# Designing a nanobody against a molybdopterin synthase subunit

The target is the molybdopterin synthase sulfur carrier subunit from a Clostridiales bacterium: MVKTGETKVLKVSGPEGGKRLRFLTVTLSLYAGLDRHLSSPARGPLTVEVQQGLRVADVLEDLRVPREEVKVVIVNHRLTGLDHVLADGDRVAVFPTVAGG

The starting binder is a nanobody: QVQLVESGGGSVQAGGSLRLSCVASGDTFSLYTMGWFRQAPGKEREGVAALNKVTGSTYYADSVKGRFTVSLDNAKNTVYLQMNSLKPEDTALYYCAASTRPIVVFLIPSIYDYWGQGTQVTVSA

Backbone model:
Amino acid sequence: MVKTGETKVLKVSGPEGGKRLRFLTVTLSLYAGLDRHLSSPARGPLTVEVQQGLRVADVLEDLRVPREEVKVVIVNHRLTGLDHVLADGDRVAVFPTVAGG
Amino acid sequence: QVQLVESGGGSVQAGGSLRLSCVASGDTFSLYTMGWFRQAPGKEREGVAALNKVTGSTYYADSVKGRFTVSLDNAKNTVYLQMNSLKPEDTALYYCAASTRPIVVFLIPSIYDYWGQGTQVTVSA
Repeated sequence: MVKTGETKVLKVSGPEGGKRLRFLTVTLSLYAGLDRHLSSPARGPLTVEVQQGLRVADVLEDLRVPREEVKVVIVNHRLTGLDHVLADGDRVAVFPTVAGG
Repeated sequence: QVQLVESGGGSVQAGGSLRLSCVASGDTFSLYTMGWFRQAPGKEREGVAALNKVTGSTYYADSVKGRFTVSLDNAKNTVYLQMNSLKPEDTALYYCAASTRPIVVFLIPSIYDYWGQGTQVTVSA
């Protein structure tokens, strides 16, 4: 098993049996009160392990951050969007339409 | 559907050890993450330790690092929490949790879809 900072390639038994699953590591920062949707609000960036092929929107949906509260998505210091497909090492910052909640 | 059943809780003196077990049954092939949470009376539920079932990555709350170890027996669909050097502050109801989401943000309850009933751990001074 290959750890930390590299794309991981694993075989997994289950509904997608026989397919290679790759997990990526990204950092996610939720600003201006967006982290209140987590049951344990984070201080600072979250380290997120995510299956290859998922988008920023998919991560936020799983964390139960409402799409309608998101105004700005910045990836690696570039203005991007919820439909951005995540890459290993991405640094994602998300800002709300209104401050806090 | 996934069902989680915890066992191994009990009473122990400070400095002692306990091993919790959580057996998963049902559609366990869809599980990506398993973890342990705890809740003491009057406090919010907090994450303790978690494991990515696919990658083997583990994560621990700062308060338990070096004392607790999470591990997985894939053949038995069982996750364990080995708790050593127990302190009265570890007294809580311990829950096993599991997620089918392909996103692993350790110790964040919102990603966990399945929860056990809890097993009590009591550590006396």

The target site includes strand residues Phe23, Thr25 and Leu46 through Gln51, helical residues Asp58, Val59, Asp62 and Leu63, and loop residues Leu21, Leu38 through Ala42, Leu54 and Arg64. Numbering runs sequentially along each chain and follows no antibody scheme.

All structures and binding outcomes here come from computation, not experiment. Each candidate makes one or more replacements in the incumbent, the best design so far. The first incumbent is the starting nanobody, which has no reliable predicted position on the target.

1. I103V, L107P and D113N, all in the binding loop CDR3, increase predicted affinity and give a new incumbent. The nanobody now settles into place, with Val103 against the target's helical Val59 and Asp62. Pro107 touches target Ala42 and hydrogen-bonds through its backbone to Ser40, while Asn113 makes no lasting contact. Because the replacements arrive together, none can take sole credit.

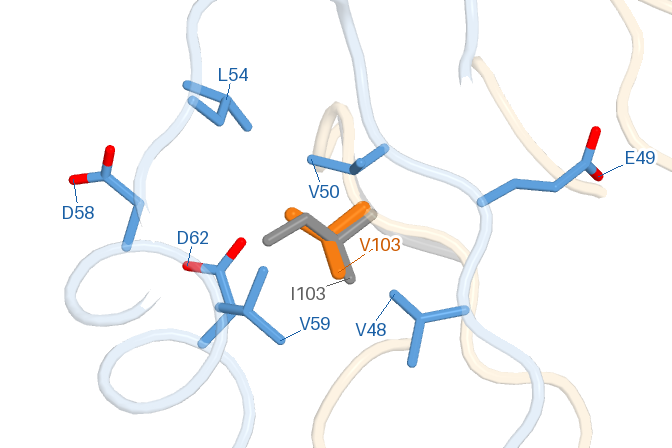
I103V is shown with the old side chain in gray, the new one in orange, and target residues including Val59 and Asp62 in blue. The close-ups each come from a single predicted structure, whose polar contacts are dashed; a bond that most other predictions lack is treated as absent in the text.

2. L51P and Y59V in CDR2, with P109N in CDR3, cause a large predicted loss. No dependable binding geometry remains. In the incumbent, Tyr59 lies against target Glu49 and hydrogen-bonds to it, a bond valine's side chain cannot make. Leu51 has no stable target contact and Pro109 only grazes a target loop, although proline at 51 could also distort the nanobody itself.

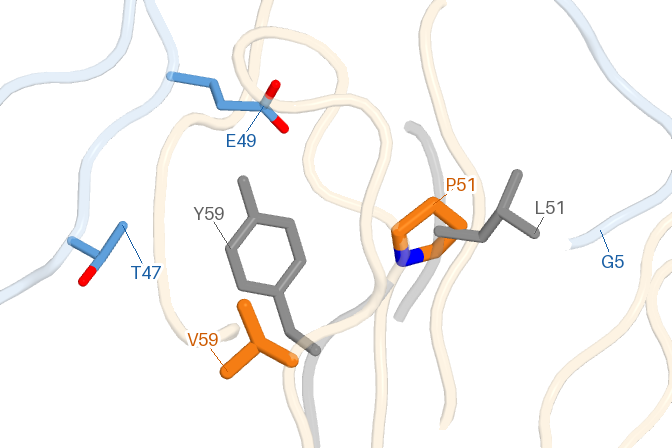
Y59V and L51P are overlaid on the earlier pose, near target Gly5, Thr47 and Glu49.

3. With Y32Q in CDR1, predicted binding is greatly reduced. Tyr32 rests against target Pro15, Leu21 and Phe23, whereas the glutamine version cannot be placed reliably. A flexible amide is probably a poor substitute for an aromatic ring on this hydrophobic patch.

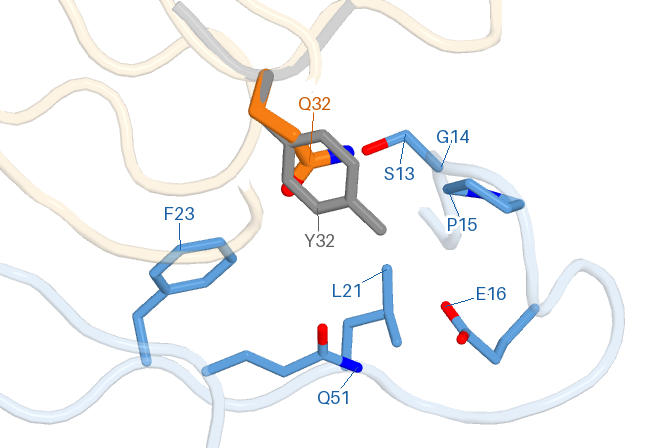
Y32Q is overlaid on the earlier pose, with target residues including Pro15, Leu21 and Phe23.

4. V104I and S110G, both in CDR3, sharply decrease predicted affinity. The incumbent's Val104 pairs backbone to backbone with target Glu49 and its Ser110 touches target Arg64, but the candidate has no clear bound arrangement. Extra bulk may disturb the pairing, or glycine may loosen the loop.

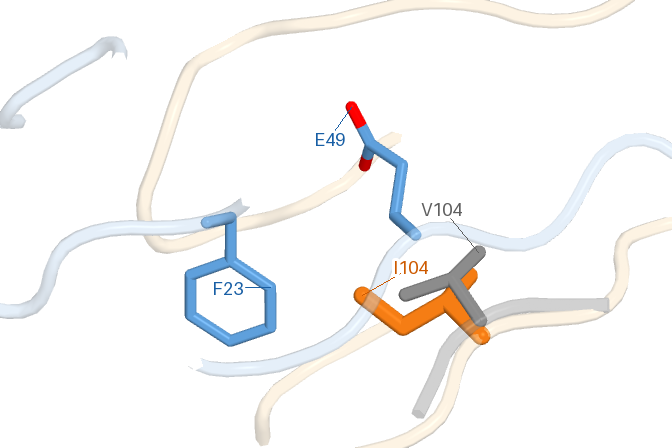
V104I appears beside target Phe23 and Glu49.

5. P102G in CDR3 brings a predicted gain and is carried forward. Glycine keeps the backbone hydrogen bond with target Gln51 but gives up proline's packing against Gln51 and Leu54. The nanobody shifts, and Val104 and Ile108 lose packing against target Glu49 and Leu46, respectively. These losses do not explain the gain; perhaps glycine lets the loop follow the target strand with less strain.

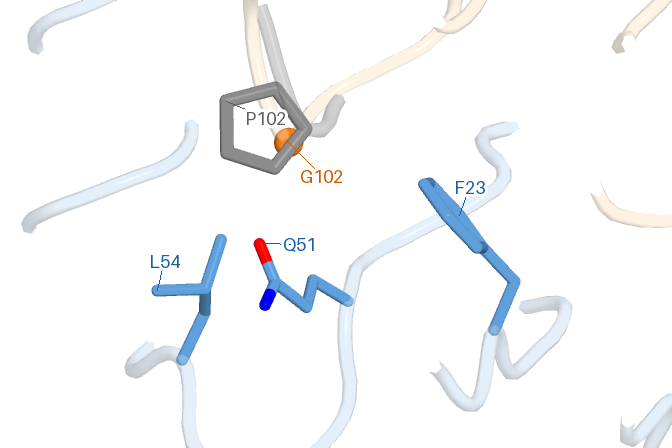
P102G is shown with target Phe23, Gln51 and Leu54.

6. Predicted affinity decreases steeply with Y32D in CDR1. Tyrosine touches target Leu21 and Phe23, while aspartate reaches only Phe23. The nanobody also moves, separating Val54 from target Leu21 and Val105 from target Leu46 and Leu63. As with glutamine, a smaller polar side chain seems ill suited to this patch.

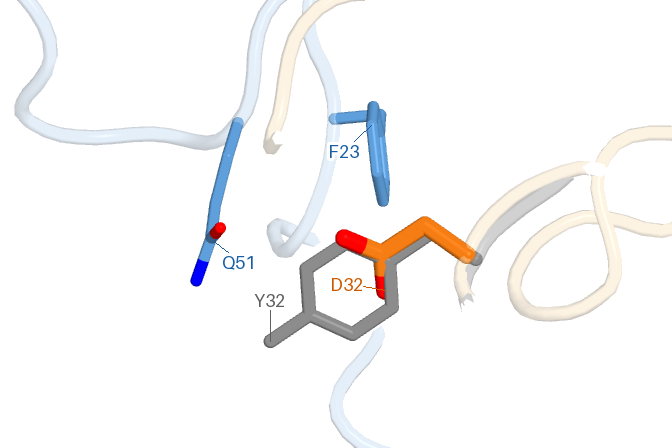
Y32D is shown near target Phe23 and Gln51, with the old binder overlaid on the new pose.

7. V54A in CDR2, with V103I and I108T in CDR3, greatly reduces predicted binding. No convincing complex forms. All three original side chains meet the target: Val54 at Leu10, Leu21 and Phe23, Val103 at Val59 and Asp62, and Ile108 at Leu38 and Leu63. Alanine and threonine offer less hydrophobic surface, and restoring isoleucine at 103 may crowd the target helix, but these effects cannot be separated.

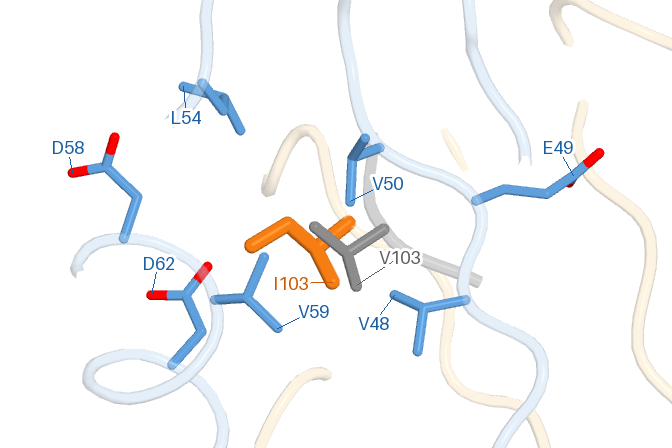
V103I appears among target residues including Val50, Val59 and Asp62.

8. A large predicted loss follows F29H in CDR1 with V105E and P109F in CDR3. The nanobody no longer has a well-defined position. Before the change, Phe29 touches target Pro15, Pro109 brushes a target loop, and Val105 nestles among target Leu46, Val48 and Leu63. Burying a charged glutamate in that hydrophobic cluster is a plausible cause, though it is not tested alone.

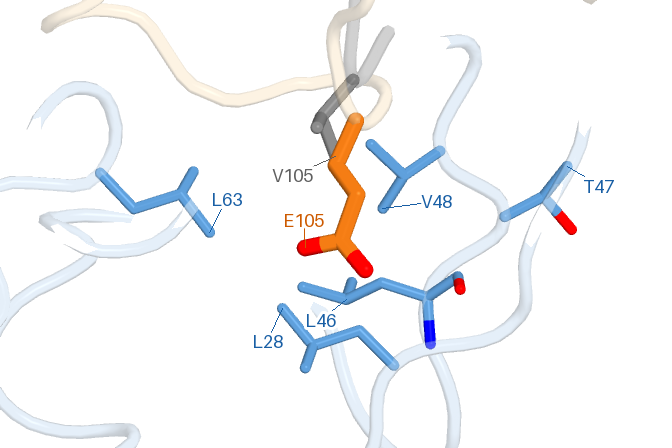
V105E is overlaid on the earlier pose, with target residues including Leu46, Val48 and Leu63.

9. F29S in CDR1 leaves predicted binding essentially unchanged, so the incumbent stays. Serine drops phenylalanine's contact with target Pro15 and finds no lasting substitute, which suggests that this contact contributes little.

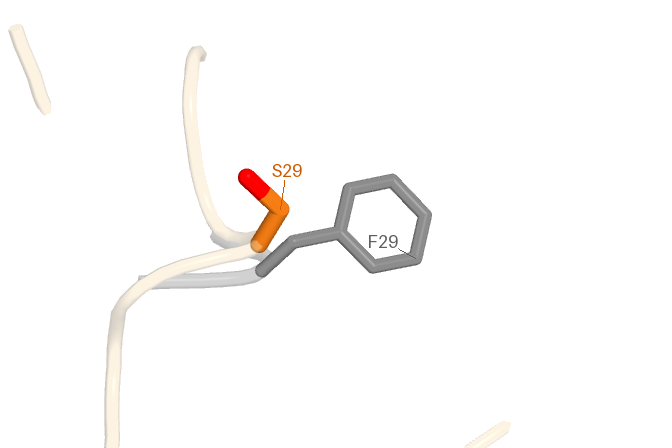
F29S is shown with the old binder overlaid on the new pose and no target residue close enough to draw.

10. T55S in CDR2 and P109E in CDR3 improve predicted binding, and both are kept. Ser55 loses threonine's contact with target Phe23, retains the hydrogen bond to Glu49 and adds a backbone bond to Lys8. Where Pro109 only skims the target loop, Glu109 rests against its Ser39 and bonds to it through the backbone. Removing proline frees a backbone NH, which may contribute.

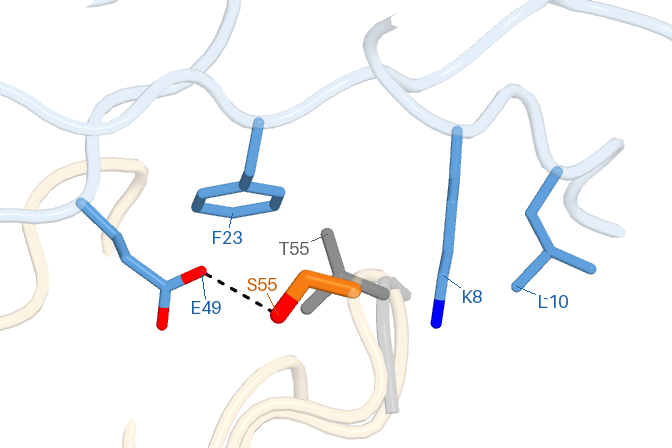
T55S appears with target Lys8, Leu10, Phe23 and Glu49.

11. R101Y, V104N and V105Y in CDR3 produce a large decrease in predicted affinity. The candidate finds no reliable fit. Tyrosine cannot reproduce Arg101's salt bridge to target Asp62, although it removes a positive charge near target Arg64. Asn104 might unsettle the backbone pairing with target Glu49, and Tyr105 may be too large for valine's place among target Leu46, Val48 and Leu63.

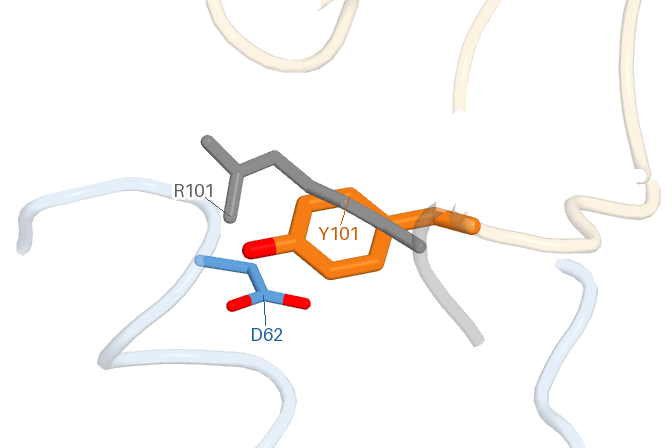
R101Y is overlaid on the earlier pose beside target Asp62.

12. Predicted affinity increases with I111L in CDR3, making this the incumbent. Both isomers touch target Asp62 and Leu63, but neighboring contacts change. Glu109 gains a backbone hydrogen bond to target Ser40, and Ser110 bonds to target Ser39 through both backbone and side chain. Arg101, Val105 and Ser110 lose packing against target Asp62, Leu63 and Arg64, respectively. Leucine's shape may let CDR3 sit better against the target's serines.

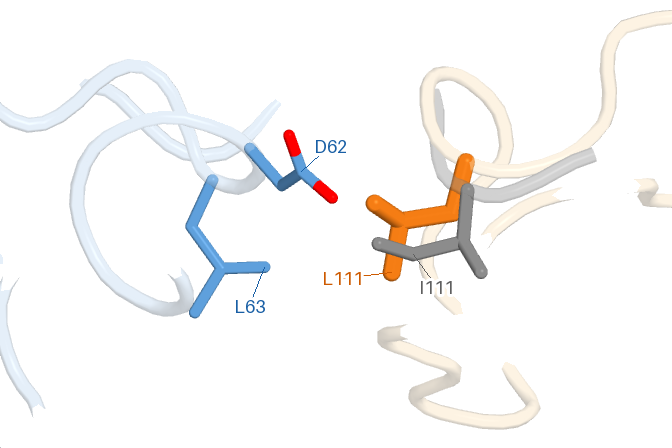
I111L is shown beside target Asp62 and Leu63.

13. V54F in CDR2 reduces predicted binding. Both side chains meet target Leu21 and Phe23, so the contacts alone do not explain the result. The ring may simply be bulkier than this spot comfortably allows.

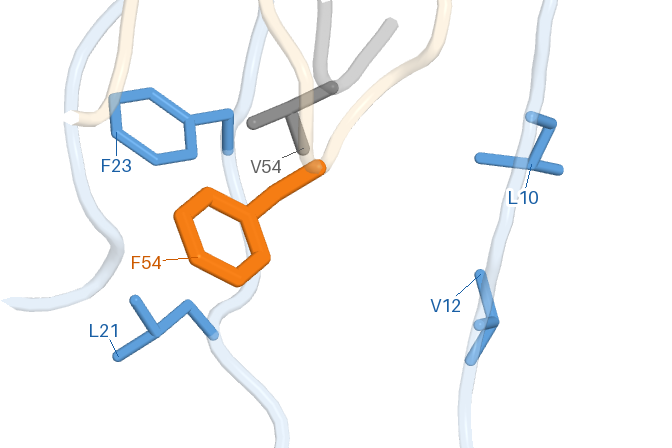
V54F appears with target Leu10, Val12, Leu21 and Phe23.

14. With E109Y in CDR3, predicted affinity is about the same, and glutamate stays. Tyrosine preserves the backbone hydrogen bonds to target Ser39 and Ser40 and adds packing against Ser39. That such different side chains perform alike suggests the backbone does the work here.

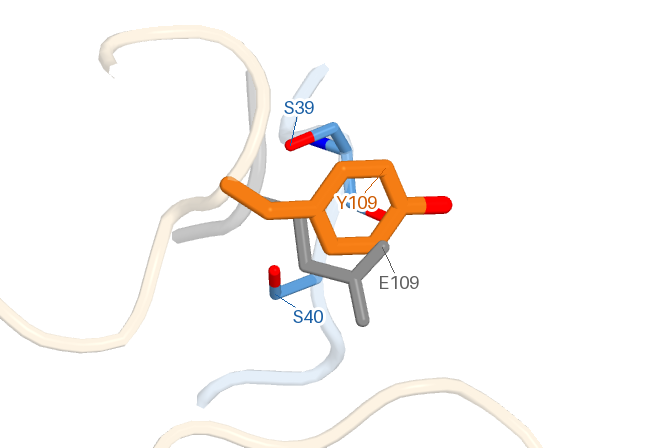
E109Y is shown next to target Ser39 and Ser40.

15. S57Y and Y59F in CDR2, with V103T in CDR3, lead to a heavy predicted loss. The nanobody's placement becomes uncertain. Ser57 and Tyr59 both hydrogen-bond to target Glu49, and the replacements displace one hydroxyl and delete the other. Threonine also brings a polar group to where Val103 meets target Val59 and Asp62. Any of these could be responsible.

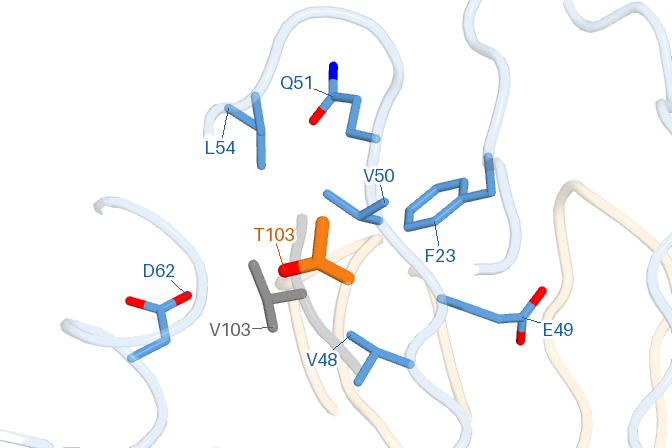
V103T is overlaid on the earlier pose, with target residues including Val48, Val50 and Asp62.

16. I108Q in CDR3 leaves predicted binding roughly unchanged and is not kept. Glutamine preserves isoleucine's contacts with target Leu38 and Leu63 and adds hydrogen bonds to Ser39 and Ser40, while the binder's Val105 regains target Leu63. However, Glu109 loses its bond to target Ser40, and Ser110 its side-chain bond to target Ser39. The changes appear to cancel.

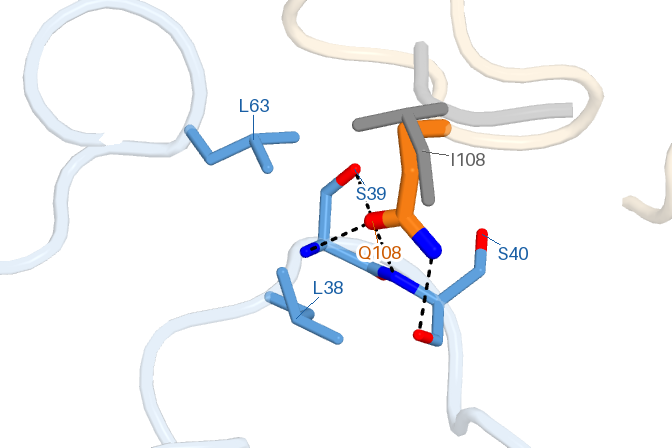
I108Q appears with target Leu38, Ser39, Ser40 and Leu63.

17. P107F in CDR3 yields a predicted gain and is adopted. Phenylalanine keeps the backbone hydrogen bond to target Ser40 and adds contact with Ala42 and Leu46. Covering this nonpolar surface probably accounts for the improvement.

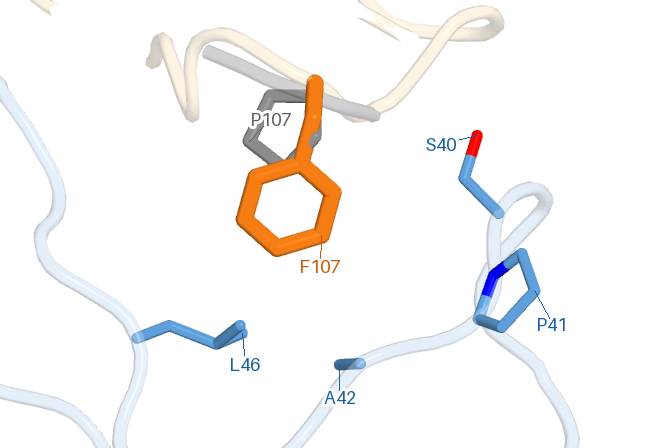
P107F is shown with target Ser40, Pro41, Ala42 and Leu46.

Candidate 17 is the best design overall, with predicted binding greatly improved over the start. Relative to the starting sequence, it carries T55S, P102G, I103V, L107F, P109E, I111L and D113N: QVQLVESGGGSVQAGGSLRLSCVASGDTFSLYTMGWFRQAPGKEREGVAALNKVSGSTYYADSVKGRFTVSLDNAKNTVYLQMNSLKPEDTALYYCAASTRGVVVFFIESLYNYWGQGTQVTVSA

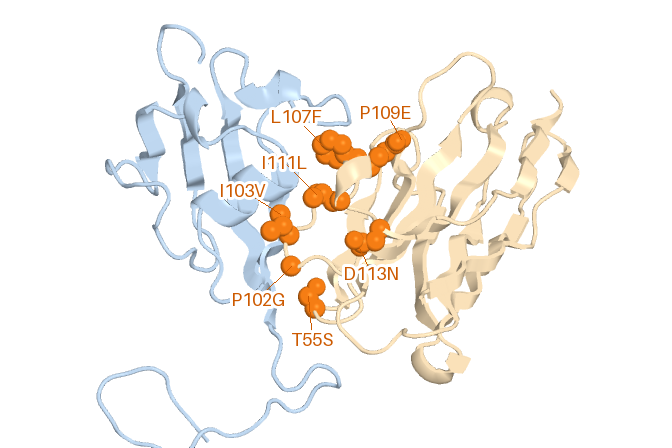
The final complex has the target in pale blue, the binder in pale orange, and side chains that differ from the start as orange spheres.

Against this target, the predictions favor a CDR3 that combines backbone hydrogen bonds with well-fitted hydrophobic side chains. Gly102 and Val104 pair with the target strand at Gln51 and Glu49, while the backbone at binder positions 107, 109 and 110 engages target Ser39 and Ser40. The favored design has compact valines at 103 and 105, an aromatic ring at 107, leucine at 111, and arginine at 101 opposite target Asp62. In CDR2, Asn52, Ser55 and Tyr59 offer hydrogen bonds to target Glu49, and a modestly sized Val54 covers target Leu21 and Phe23.

The predictions tolerate serine at binder position 29, glutamine at 108 and tyrosine at 109. They disfavor a bulky ring at 54 and smaller polar substitutes for Tyr32, even though that tyrosine is not among the final contacts. With less certainty, because the evidence comes from combined replacements, they also argue against enlarging the valines at 103 to 105, making them polar or charged, or removing the hydroxyls that face target Glu49.